User: The target is the BON domain-containing protein from Azohydromonas: METDADLKRDVEAELAWEAVNVAGLKVGVRSGVVTLKGSVEAYSERCALERALQRINGASAIRLDLEVKLPPECRRSDEEILEAAQDALRWHVPALADEVRLSVDQGWLTLEGELDRAAQRKRVEEAMREVTGLLGLSNRITVYGGLSAAAFRRSQAALTF

The starting minibinder is: HMPEFIFIVRVQGVSEGEAEEALEEGREEAEEIVEEAVEQFTAEEVFEIAKEQANKLAERVRELADPDLDENVVGPMVVNSRGDVTVSAERRPN

This is the structural model for those sequences.
Amino acid sequence: METDADLKRDVEAELAWEAVNVAGLKVGVRSGVVTLKGSVEAYSERCALERALQRINGASAIRLDLEVKLPPECRRSDEEILEAAQDALRWHVPALADEVRLSVDQGWLTLEGELDRAAQRKRVEEAMREVTGLLGLSNRITVYGGLSAAAFRRSQAALTF
Amino acid sequence: HMPEFIFIVRVQGVSEGEAEEALEEGREEAEEIVEEAVEQFTAEEVFEIAKEQANKLAERVRELADPDLDENVVGPMVVNSRGDVTVSAERRPN
């Protein structure tokens, strides 16, 4: 079993490979739980750090206490973020674009909708990670295995009475 | 301010598709519990509650294990800072 000190060295080594400034980040490890605390300059950087930590075999859980502090040139209004997110949806997952509802509140993007497969939900979320101006993301898309999302919505409407 | 929590689930002998279905069946229940907890408890308490839910989801997947199947699954249960729960399954060699 890897000690916490060994795991911390593995984490620091893994983060060193990222094209993210990690000098202001603090790594903690306790009982196999990795904590990463600090700030990054883009939501995409937060996602890159998350993926890097998931590659580490010795971690049982990860706590990400990261704030996205955008440089001034990267700041966007909620309306600009919403438009960019709609464009990203149409560009990356056009077949799902009409199935997903987007909203933005103070830089936080929320995804809603009803999809058939968890892989589709994942692809939609991945498409949003390139959007400039994001401070955070909530994925509230529901997946309905065994029924299409359209069929589910029709069955819900028909049962009102 | 609440951190994001990620719990890594590793299960041998389970296909990606079966794991994904089993995890999704439990996801809504876990989310209801975690969202309520986020409103009532500290981040440390929420972490412990979410960890219990991740263990329950992992057990659902382990019940599907077939020792003859040479396929392993690794996937996170993710709790974001607003208490939303997502799950995924990804096939890994060995």

Model: All structures and changes in binding described here are predictions, not measurements.

User: What does I6->W do to the binder?

Model: This mutant underperforms the starting design by a wide margin in silico. I6, in the binder's first strand, rests against target E50, I62 and L64 and shares a backbone hydrogen bond with I62. With tryptophan, the binder cannot be placed reliably, which suggests that the double ring is too bulky where the two strands pair.

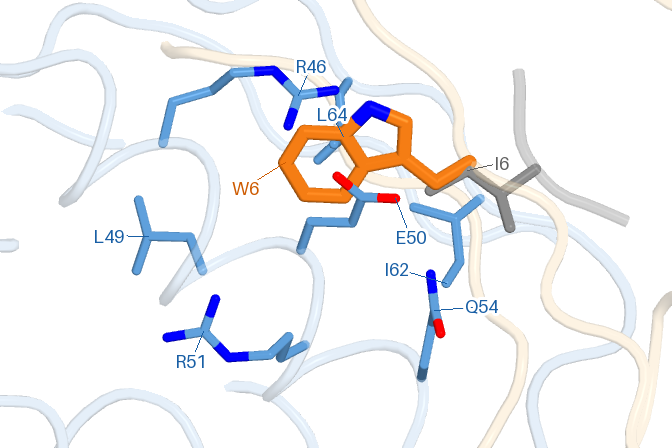
I6->W overlaid on the earlier pose, with the old side chain gray, the new one orange and target residues, including E50, I62 and L64, blue. Here and below, any dashes link polar atoms that lie close in one sampled model; the text follows the consensus of the predictions, so the two can differ.

User: What about R82->I?

Model: It heavily underperforms in silico. R82 lies in a binder loop against target W108, and the mutant has no dependable docking arrangement. Arginine can lay its flat, charged end over an aromatic ring, which a short, branched isoleucine probably cannot imitate.

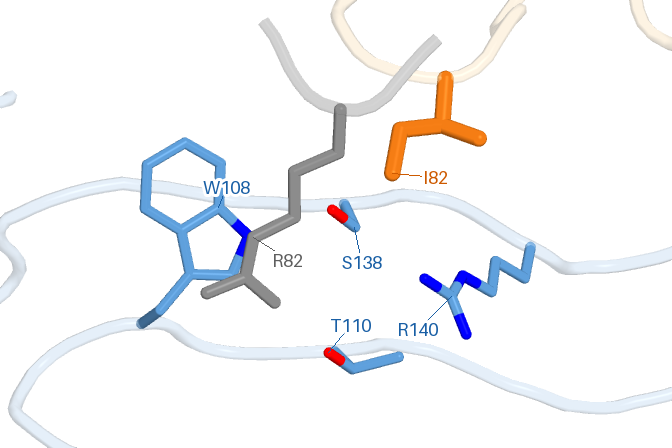
R82->I overlaid on the earlier pose, near target W108, T110, S138 and R140.

User: And R82->P?

Model: Proline also underperforms severely in silico, leaving the binder's position uncertain. It removes the long side chain that meets target W108 and may constrain the loop as well.

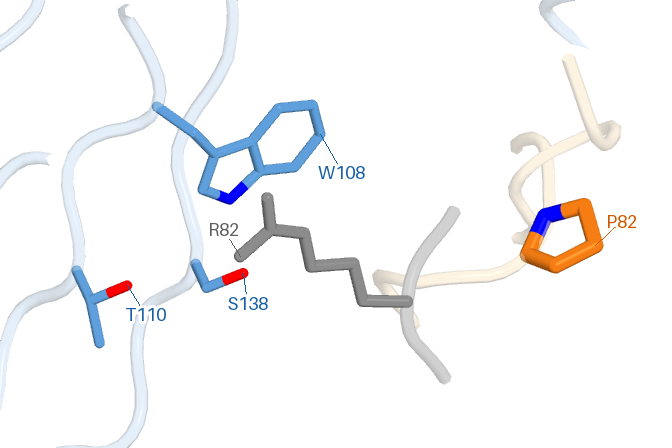
R82->P overlaid on the earlier pose, near target W108, T110 and S138.

User: How does H1->R fare?

Model: In silico, it underperforms by a large margin. H1, at the binder's N-terminus, only grazes target D65, yet the mutant yields no trustworthy complex. So faint a contact does not explain the loss.

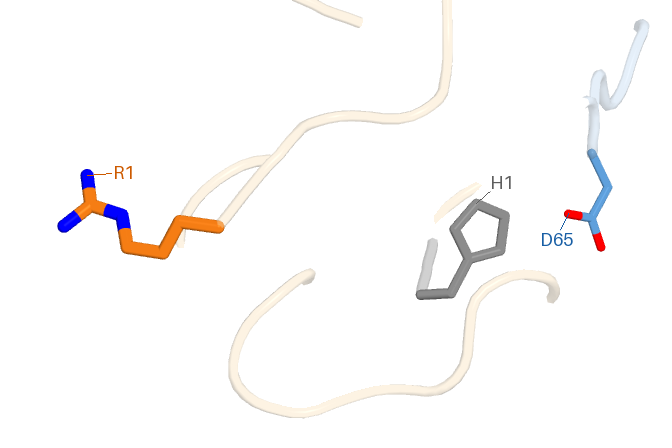
H1->R overlaid on the earlier pose, beside target D65.

User: What happens with G17->E?

Model: The mutant outperforms the starting design in silico and becomes the parent, the design that receives further mutations. G17, in the binder's first helix, has no consistent target partner, whereas glutamate forms a salt bridge with target R117. That pairing may account for the gain, and glutamate also generally suits a helix better than glycine.

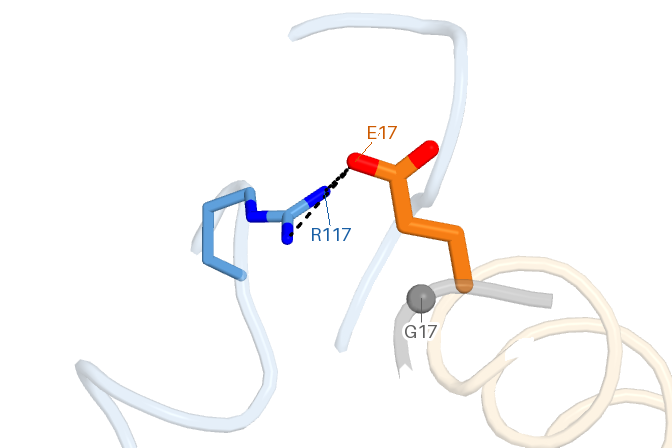
G17->E with target R117.

User: Does E90->Y change anything?

Model: It performs on a par with the parent in silico and is not kept. In the binder's third strand, E90 makes a salt bridge with target K122, while tyrosine leans against the same lysine. Contact with the ring seems to offset the lost charge pair.

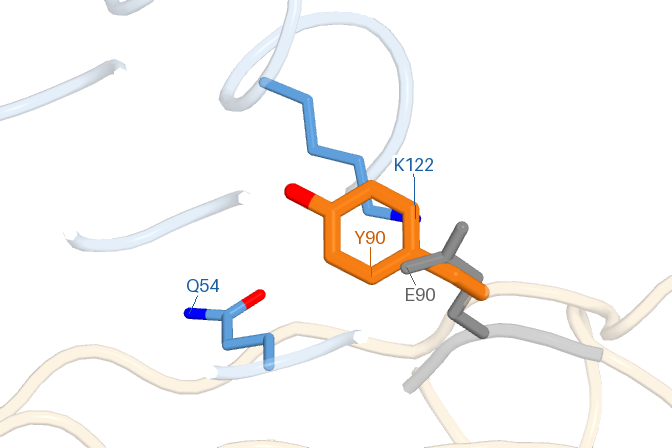
E90->Y with target Q54 and K122.

User: How about I6->Y?

Model: Tyrosine underperforms the parent in silico. It retains isoleucine's contacts with target E50, I62 and L64, adds a hydrogen bond to E50 and reaches Q54. Those contacts do not explain the decline, though together with tryptophan the result suggests that large aromatic rings fit poorly here.

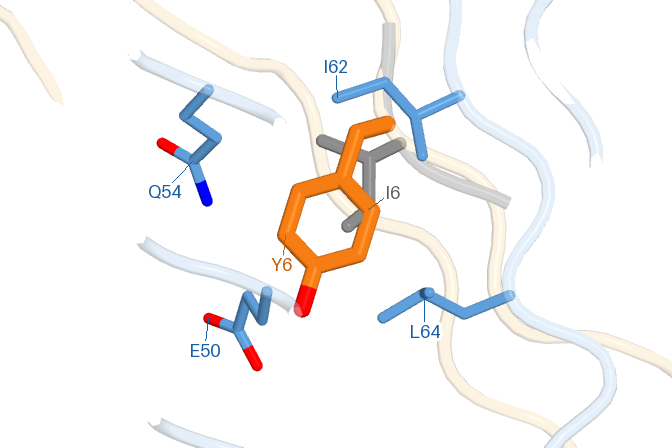
I6->Y with target E50, Q54, I62 and L64.

User: What is the effect of T86->L?

Model: This one sharply underperforms in silico. T86, in the binder's third strand, sits against target N139, and with leucine no clear binding mode emerges. The larger, nonpolar side chain may crowd that polar neighbor, and threonine's preference for strands may matter too.

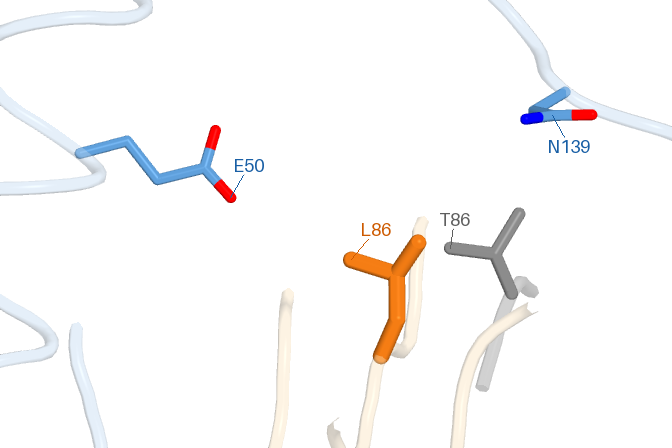
T86->L overlaid on the earlier pose, near target E50 and N139.

User: And R10->Q?

Model: It greatly underperforms the parent in silico. R10, in the binder's first strand, lies along target N57 and hydrogen-bonds to its backbone, while the mutant's placement is unreliable. Shorter, neutral glutamine probably holds this target loop less well.

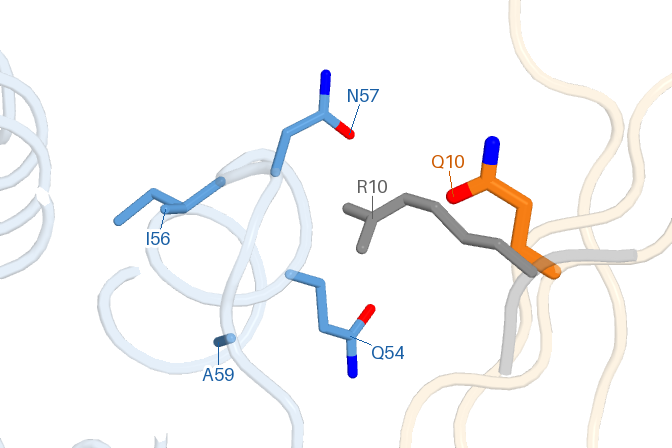
R10->Q with target Q54, I56, N57 and A59.

User: What does E4->D do?

Model: Mutant and parent are about level in silico, so E4 stays. At this position in the binder's first strand, both acids form a salt bridge with target R46 and a backbone hydrogen bond with L64. The shorter side chain apparently reaches far enough.

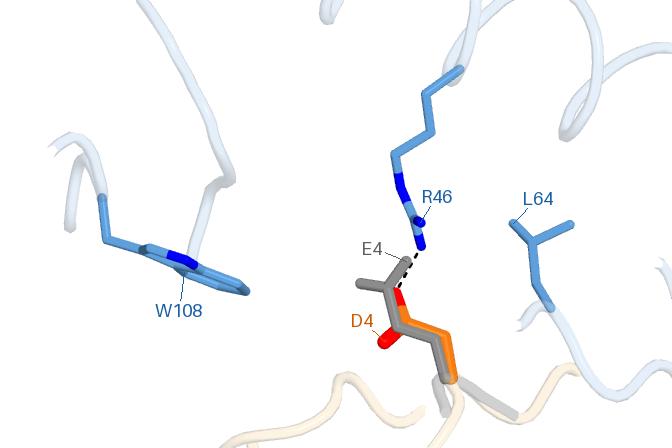
E4->D with target R46, L64 and W108.

User: And E4->L?

Model: Leucine roughly matches the parent in silico and is not carried forward. It trades the salt bridge for close contact with target R46 and L64 and keeps the backbone bond, while binder I6 gains target Q54 and loses L64. The charge at position 4 therefore looks dispensable.

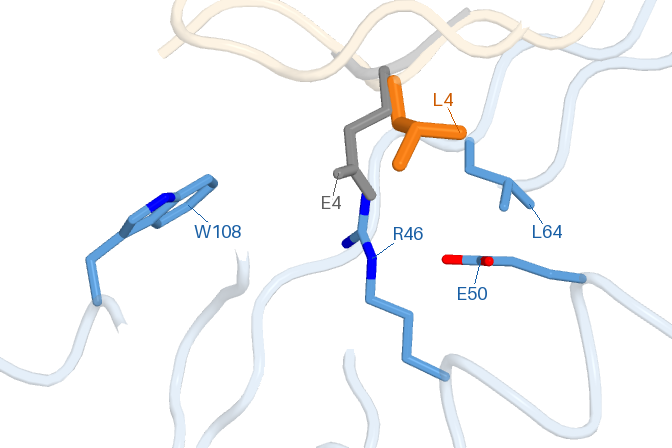
E4->L with target R46, E50, L64 and W108.

User: How does N80->D compare?

Model: In silico, it underperforms drastically. N80, in the binder's second strand, touches target W108 and hydrogen-bonds to S138, but aspartate leaves the complex poorly defined. The two residues have nearly the same shape, so the likely cause is the added charge or the loss of the amide's hydrogen-bond donor.

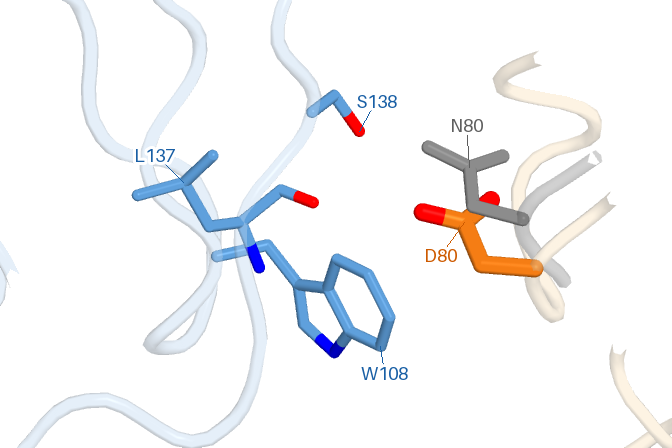
N80->D with target W108, L137 and S138.

User: What comes of R82->V?

Model: Valine underperforms by a long way in silico, with no reliable fit to the target. In this parent, binder R82 both contacts target W108 and forms a salt bridge with D105. Isoleucine, proline and valine all lack arginine's reach and charge, so either or both may be needed.

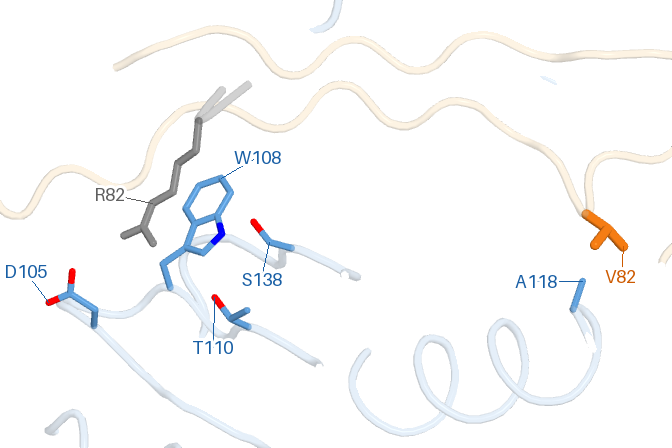
R82->V overlaid on the earlier pose, near target D105, W108 and S138.

User: What about E4->S + E35->R + L69->E?

Model: Together they outperform the parent in silico, and all three are kept. Binder S4 replaces the salt bridge to target R46 with a hydrogen bond and preserves the backbone bond to L64, while binder I6 gains contact with target Q54. In the binder's first helix, E35 only brushes target R140, whereas R35 presses against it despite their like charges. Binder loop position 69 has no lasting target contact before or after. No mutant isolates these mutations, so none can take the credit alone.

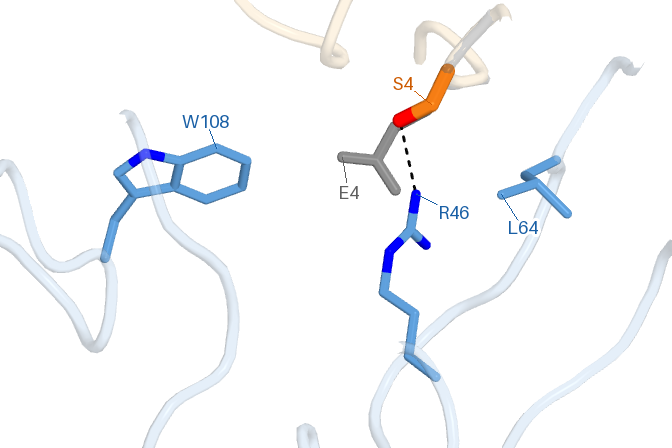
E4->S with target R46, L64 and W108.

User: What does E24->K do?

Model: It underperforms the new parent in silico and is dropped. E24, in the binder's first helix, forms a salt bridge with target R121 and rests on V143. Lysine loses both and merely skims target S148, plausibly because R121 repels it. Binder R82 gains a salt bridge with target D105, and binder D84 settles against target S138, but these apparently do not compensate.

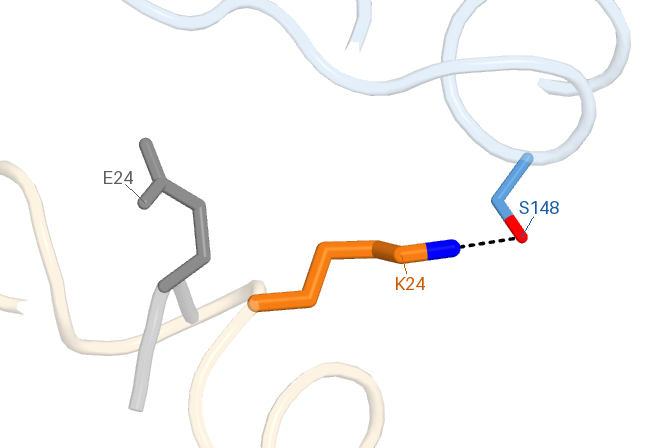
E24->K near target S148, with the old binder overlaid on the new pose.

User: And P76->F?

Model: Phenylalanine outperforms the parent in silico and is retained. At this position in the binder's second strand, both residues lie against target Q54. Elsewhere, binder I8 gains contact with target A59 and I62, and binder N80 with target W108. Proline tends to disrupt strands, so replacing it may let the sheet sit better, though the ring itself could also contribute.

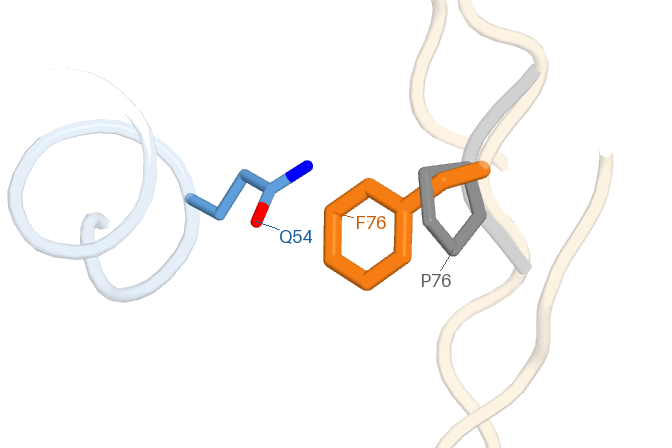
P76->F with target Q54.

User: Which design is best overall?

Model: The one carrying E4->S + G17->E + E35->R + L69->E + P76->F. It far outperforms the start in silico, and its interface is predicted with confidence.

Its sequence is: HMPSFIFIVRVQGVSEEEAEEALEEGREEAEEIVREAVEQFTAEEVFEIAKEQANKLAERVRELADPDEDENVVGFMVVNSRGDVTVSAERRPN

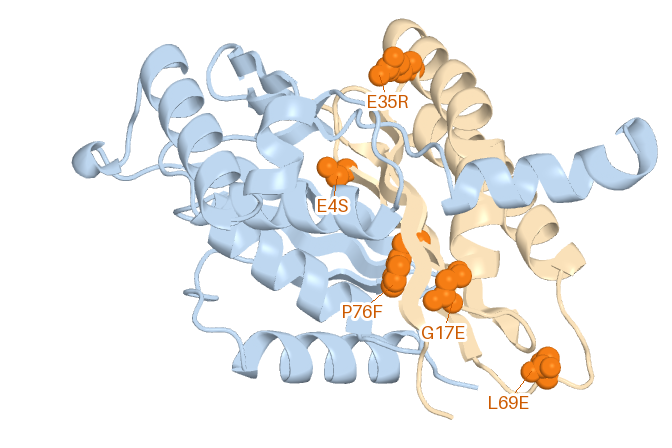
The final complex, with the target pale blue, the binder pale orange and side chains that differ from the start as orange spheres.

User: What does this target want from a binder?

Model: The predictions favor a first strand that pairs its backbone at positions 4, 6 and 8 with target L64, I62 and S60. Binder position 6 prefers isoleucine to tyrosine or tryptophan, while position 4 accepts either acid, leucine or, in combination, serine. Binder R10 holds the backbone around target N57, and glutamine substitutes poorly.

Near target W108 and S138, the predictions favor a neutral amide at binder position 80 and arginine at 82. They also prefer threonine at 86 and phenylalanine at 76, the latter facing target Q54. On the binder's first helix, glutamate is favored at 24, opposite target R121, and at 17, although its bridge to target R117 is not among the final design's contacts.

The changes to avoid, as each is expected to weaken binding, are large aromatics at binder position 6, lysine at 24, aspartate at 80, short nonpolar residues at 82, leucine at 86 and, for unclear reasons, arginine at 1.